# A Minibinder for a Lipocalin-Family Protein

The target is a lipocalin/cytosolic fatty-acid binding domain-containing protein from Obtectomera.

Target sequence: MHRGYQSYDLNPQALEKRTILLQPVCSREKVTQLYQDLTKDLLETTFAGKMTSIAGKYQHYKNEDIDDYFSAVGVPYMGRKMMSMSSPLMEISVDGDKMTIKNSSLLRTVENTFKLGEEYVENMPNAKIKSVTTMVNENQIETKSIVEDTGANCGRHYVFTDDECVITLTHEKAATPAKRYFRRVK

Starting binder sequence: SEREIIQELIEELSKEFDDDHVDDFFDYLESAMNNGVPTPSSIDPDIFDKMMELFEYVLENQA

Here is the predicted structure of the unmutated complex.
Amino acid sequence: MHRGYQSYDLNPQALEKRTILLQPVCSREKVTQLYQDLTKDLLETTFAGKMTSIAGKYQHYKNEDIDDYFSAVGVPYMGRKMMSMSSPLMEISVDGDKMTIKNSSLLRTVENTFKLGEEYVENMPNAKIKSVTTMVNENQIETKSIVEDTGANCGRHYVFTDDECVITLTHEKAATPAKRYFRRVK
Amino acid sequence: SEREIIQELIEELSKEFDDDHVDDFFDYLESAMNNGVPTPSSIDPDIFDKMMELFEYVLENQA
């Protein structure tokens, strides 16, 4: 595993120093190697910066269509009432090729760490929910899930802006999707 | 406040129900919120209904 903080000393100051130190005395072969090294560093920084742009903390503040959605999914009234009172904090972090999404509420904290494009089991003791999360584009991720016991297809689609994350919940039994709104904590 | 209601619910559930049942109940709710679908319930339906009744009681007496 070579995606640590300090595998290259990747801070901007080290990169600038490396460039400055090599200018006066580089042979053509050393210039080629420096170019390749700098190109690799720039690509890694750009990729990490893109995934880091969605990293952060997001405070839930609003739902849309949650009652109709969960009624169709089969959640009883008091369960839907509890959910309307819950405003979790969602934290998204990236470590190399792994993403972690952590949701913290007054009831409990749930955390999933996964590789994009690889199947994982939702981290709940009895969940039996298999999911794959992918980058749709630089500002959107999508989780597609199957409930193993019933075979039901469901999903979560995340749209990120500078200020918000909006999550659309879908389930094969729900004609109307639900939306959950989170404000980015600065 | 919602914080006070939830805290009282946690306290009352812990008094009447075994920790495994309380954990399963919270997993059900958290899966619904986070995954868009509740966990497949392993809780006896009668026990689950009593937990919901307790929540209704807490909500009505804290509102």

All structures and effects on binding described here are computed predictions, not measurements.

## Round 1: N to M at position 35

With N to M at position 35, predicted binding goes down. Binder N35, at the end of helix 2, lies against target E122 and I129 and forms a hydrogen bond with target R156. The variant cannot be placed reliably on the target, so the contacts of M35 are unknown. Methionine is longer and lacks the amide, which may make it a poor match for this partly charged site. The starting design remains the parent sequence.

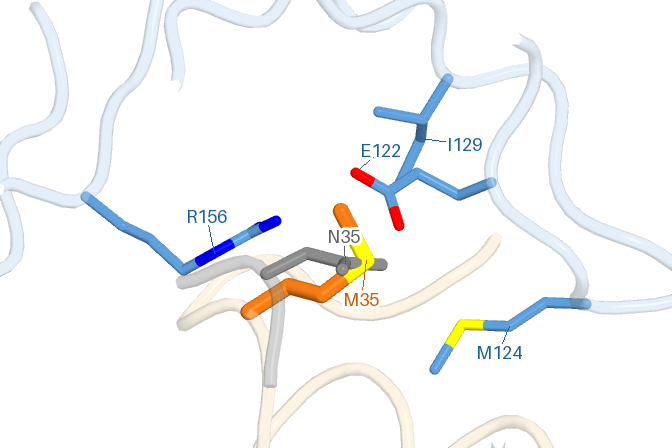
N to M at binder position 35, with the old side chain in gray, the new one in orange, and target E122, M124, I129 and R156 in blue. Throughout, dashed lines are the polar contacts of just the one model drawn; the text follows the consensus of the predictions, so the two can differ.

## Round 2: F to L at position 55

The variant with F to L at position 55 is predicted to behave as a greatly improved binder. Both side chains reach from helix 3 to target M78 and M82, so the changes in contact lie elsewhere. Binder I6 trades target L106 for M82 and S86, while binder I10 picks up L106. Binder T39 and M52 lose touch with target N126 and M78, respectively.

A plausible reading is that leucine keeps the hydrophobic contact while removing the bulk of the ring, letting helix 1 settle differently against the target. The variant becomes the parent sequence.

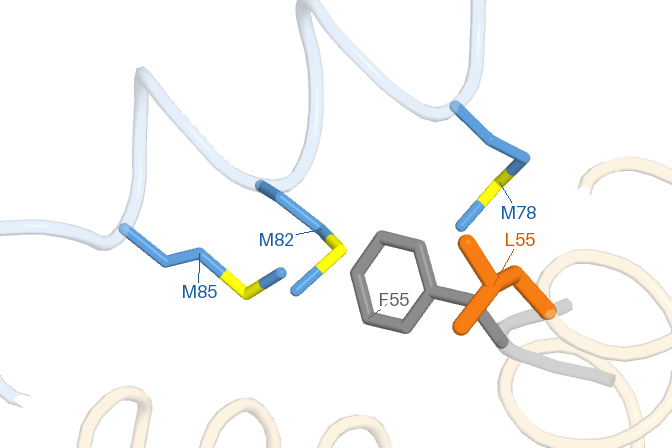
F to L at binder position 55, shown with target M78, M82 and M85.

## Round 3: R to E at position 3

Against the target, the variant with R to E at position 3 is predicted to perform on par with the parent sequence. Either residue rests on target L106 from the beginning of helix 1. A leucine offers no charge to pair with, which may explain why reversing the binder's charge here matters so little. R3 is retained.

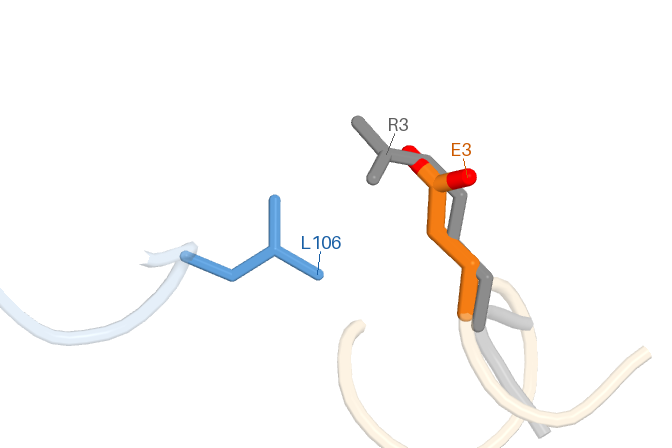
R to E at binder position 3, shown with target L106.

## Round 4: F to H at position 25

Substituting F to H at position 25 sends predicted binding sharply down. In the parent sequence, F25 of helix 2 meets target M82, a favorable kind of pairing between an aromatic ring and a sulfur-containing side chain. No dependable arrangement of the complex emerges for the variant. Histidine is smaller and more polar, and burying its ring nitrogens could destabilize either the interface or the binder's own fold. F25 stays.

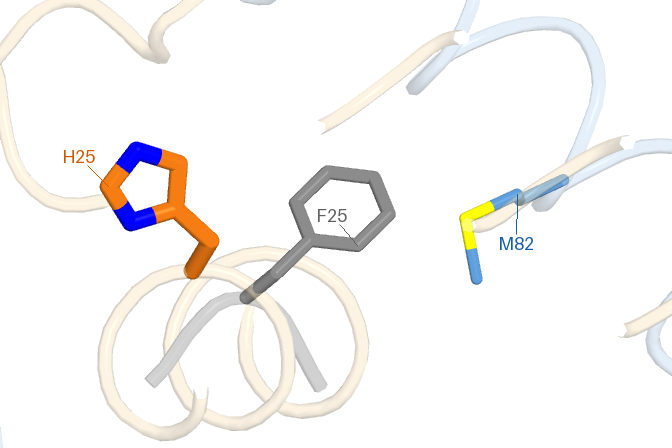
F to H at binder position 25, shown with target M82.

## Round 5: V to E at position 37

The variant with V to E at position 37 is modelled as a binder equivalent to the parent sequence. Binder V37, in the loop after helix 2, sits against target V147, C154 and H171. Glutamate keeps V147, exchanges C154 for target I129, and forms a hydrogen bond with H171. That bond may offset the cost of bringing a charge into a partly nonpolar site. The substitution is not carried forward.

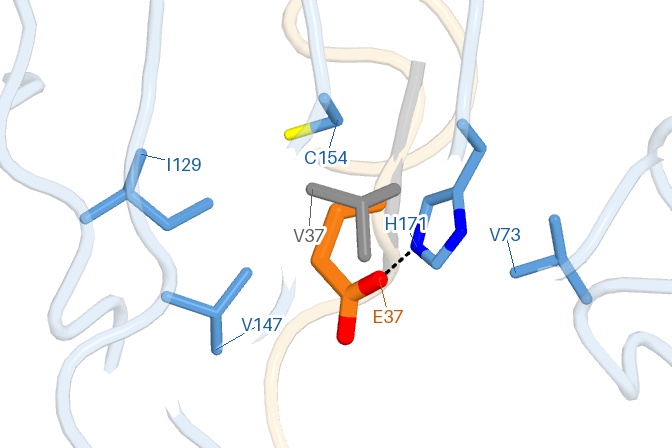
V to E at binder position 37, shown with target V73, I129, V147, C154 and H171.

## Round 6: I to V at position 6

The variant with I to V at position 6 is predicted to perform far worse than the parent sequence. Binder I6, in helix 1, engages target M82, M85 and S86. Valine instead meets target L106 and L107, and binder I10 loses its contact with L106. Although only one carbon smaller, valine may lack the reach to hold this helix against the target's methionines. The parent sequence is unchanged.

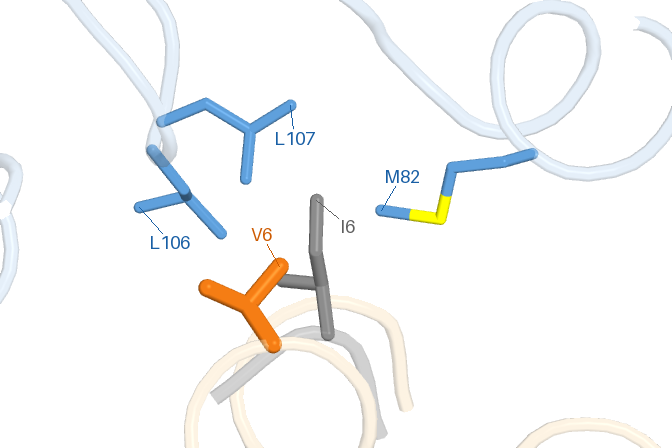
I to V at binder position 6, with the old binder superimposed on the new pose and target M82, L106 and L107 drawn.

## Round 7: I to L at position 6

With I to L at position 6, predicted binding goes up. Leucine preserves the contacts of isoleucine with target M82, M85 and S86 and also reaches target L106. One helical turn away, binder L9 gains target M78.

Because the two side chains are isomers, the benefit probably comes from shape. Leucine branches farther from the backbone, which may help it span the gap between the target's helix and its L106 loop, and it is also generally more at home in a helix. This variant, carrying L6 and L55, becomes the parent sequence.

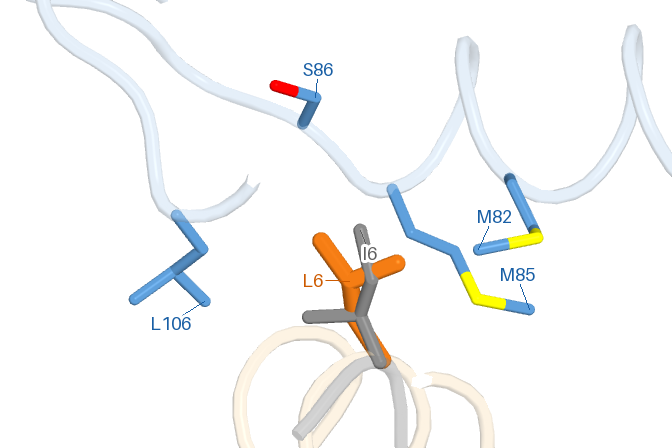
I to L at binder position 6, shown with target M82, M85, S86 and L106.

## Round 8: R to E at position 3, alongside L6

In the new background, R to E at position 3 gives a binder predicted to be equivalent to the parent sequence. Arginine lies against target L106, whereas glutamate only grazes it. That this contact can fade without evident cost suggests it contributes little. R3 is kept.

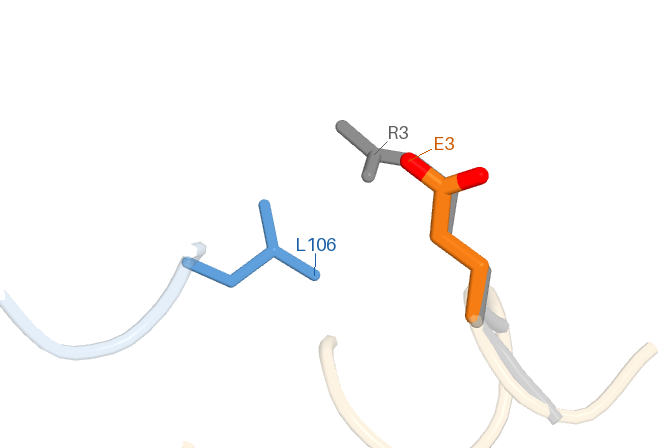
R to E at binder position 3, drawn beside target L106.

## Round 9: E to L at position 30

The variant with E to L at position 30 is expected to perform about as well as the parent sequence. Binder E30, in helix 2, forms a hydrogen bond with target S105 and touches target R108 and V110. Leucine gives up the bond, keeps the other contacts and adds target L107 and M124.

Elsewhere, binder D24 gains a hydrogen bond to target N126 and binder A32 meets target M83. Binder F26, however, leaves target R108, and binder N35 loses its hydrogen bond to target R156. Gains and losses appear to cancel, and E30 stays.

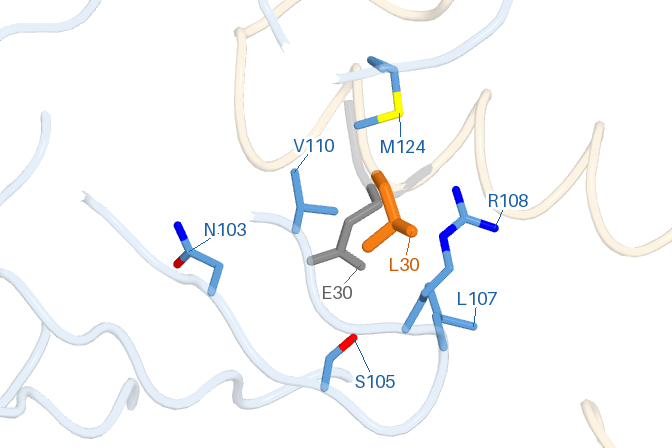
E to L at binder position 30, shown with target N103, S105, L107, R108, V110 and M124.

## Round 10: D to N at position 27

With D to N at position 27, predicted binding stays put. Binder D27, in helix 2, makes a salt bridge with target R108 and lies against target M124 and P125. The neutral amide forms a hydrogen bond with R108 instead and keeps P125 but not M124, while binder D24 gains a hydrogen bond to target N126. The charge seems dispensable, perhaps because binder D23 also pairs with R108. The parent sequence keeps D27.

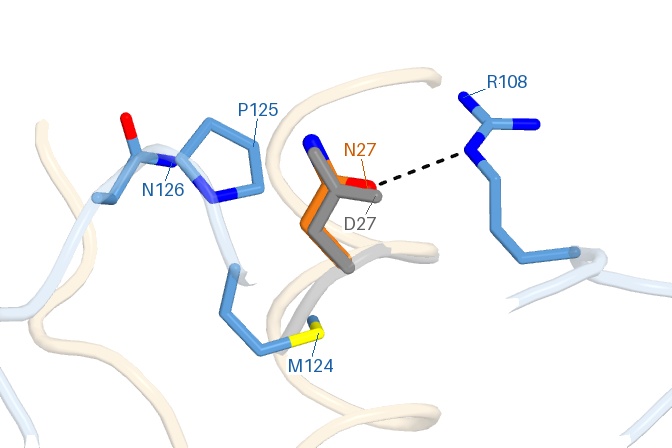
D to N at binder position 27, shown with target R108, M124, P125 and N126.

## Round 11: L to I at position 9

The variant with L to I at position 9 is predicted to behave as a severely compromised binder. From helix 1, L9 touches target M78 and M82, but isoleucine reaches only M82. New contacts from binder F26, M52 and L59 to target M82, M78 and M85, respectively, do not compensate. Branching next to the backbone may disturb the fit among the helices, though the contacts alone do not explain so large a drop. L9 is retained.

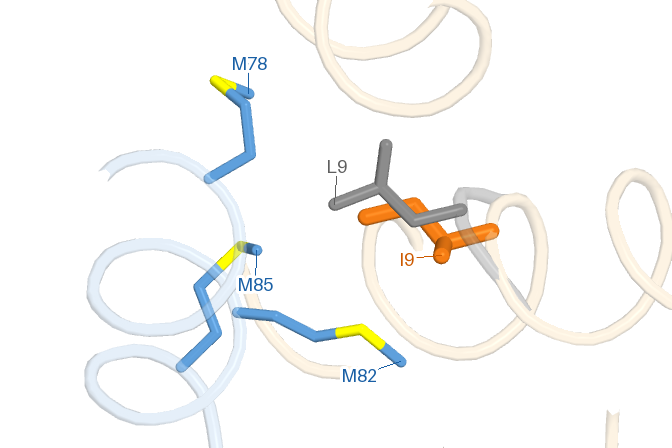
L to I at binder position 9, shown with target M78, M82 and M85.

## Round 12: E to P at position 2

Against the target, the variant with E to P at position 2 is computed to perform on par with the parent sequence. Both residues touch target M85, and proline is probably tolerated because the first turn of a helix does not need its backbone NH. Binder L9 loses target M78 here too, which suggests that this loss alone does not account for round 11. E2 stays.

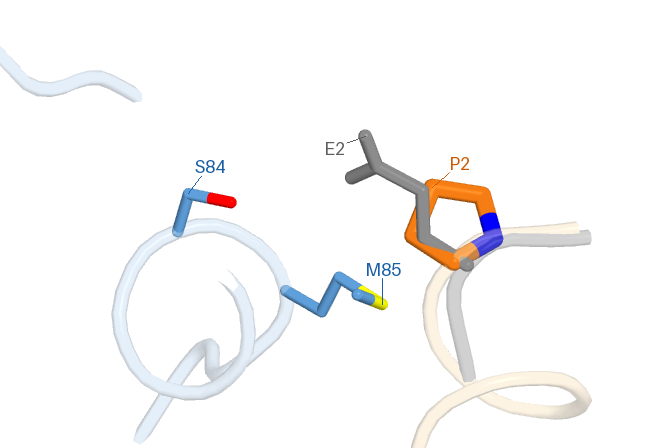
E to P at binder position 2, shown with target S84 and M85.

## Round 13: R to H at position 3

Predicted binding holds steady with R to H at position 3. The imidazole ring takes over the contact that arginine makes with target L106, consistent with a peripheral site that asks for no particular shape. The substitution is not adopted.

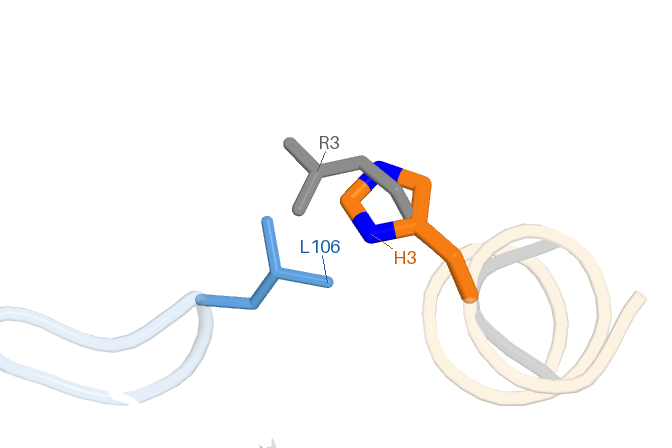
R to H at binder position 3, shown with target L106.

## Round 14: L to V at position 55

The variant with L to V at position 55 is modelled as a much weaker binder than the parent sequence. Leucine spans target M78 and M82, whereas valine keeps only M78. Binder L9 and L59 also lose target M78. In exchange, binder L13 meets target M82, binder E30 meets target M124, and binder D24 forms a hydrogen bond with target N126, but these gains fall short.

Together with round 2, this suggests a narrow steric window, in which phenylalanine is too bulky and valine too short or awkwardly branched. L55 is kept.

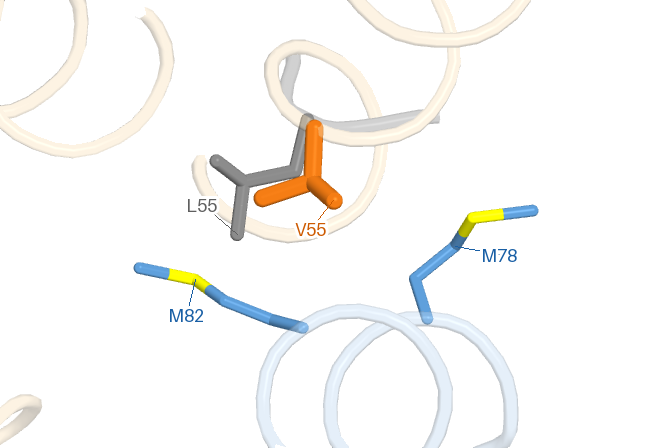
L to V at binder position 55, shown with target M78 and M82.

## Round 15: R to Q at position 3

The variant with R to Q at position 3 is predicted to perform much like the parent sequence. Glutamine makes only glancing contact with target L106, where arginine rests more fully, and binder L9 slips off target M78. Positive, negative and neutral residues thus fare alike at position 3, and R3 remains.

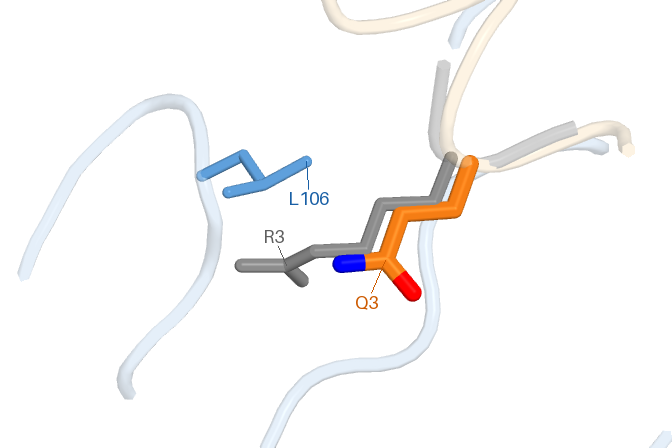
R to Q at binder position 3, shown with target L106.

## The design with F to L at position 55 and I to L at position 6

The best design is the one from round 7, which combines these two substitutions. Its interface is modelled with confidence, and its predicted binding is far better than that of the starting design.

Final binder sequence: SEREILQELIEELSKEFDDDHVDDFFDYLESAMNNGVPTPSSIDPDIFDKMMELLEYVLENQA

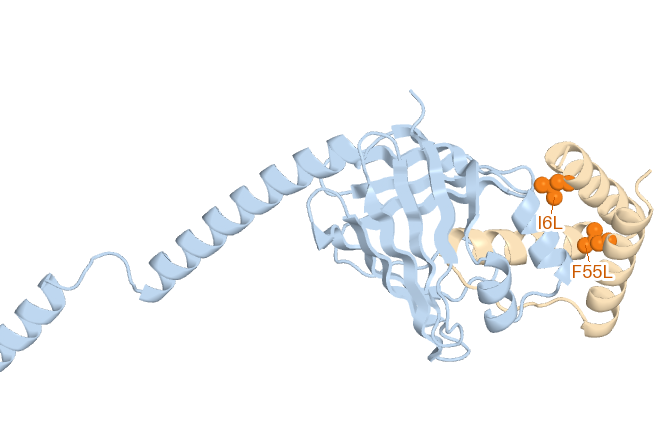
The whole final complex, with the target in pale blue, the binder in pale orange, and the substituted side chains L6 and L55 as orange spheres.

## What this target wants from a binder

The predictions favor a closely fitted hydrophobic surface against target M78, M82 and M85 and the neighboring L106 loop. Binder positions 6, 9 and 55 are central to it, and leucine is the best of the residues tried at each. Isoleucine or valine at 6, isoleucine at 9, and phenylalanine or valine at 55 all fare worse, so hydrophobicity alone appears insufficient. At binder position 25, which also faces target M82, phenylalanine is strongly favored over histidine.

In the more polar part of the site, the predictions favor asparagine over methionine at binder position 35, beside target E122 and R156. Binder position 27 can meet target R108 with either a carboxylate or an amide, while positions 30 and 37 each accept glutamate or the aliphatic residue tried there. Binder positions 2 and 3 tolerate every substitution tested, without gain. The changes to avoid are those that shorten the side chains facing target M82, branch them next to the backbone or make them more polar.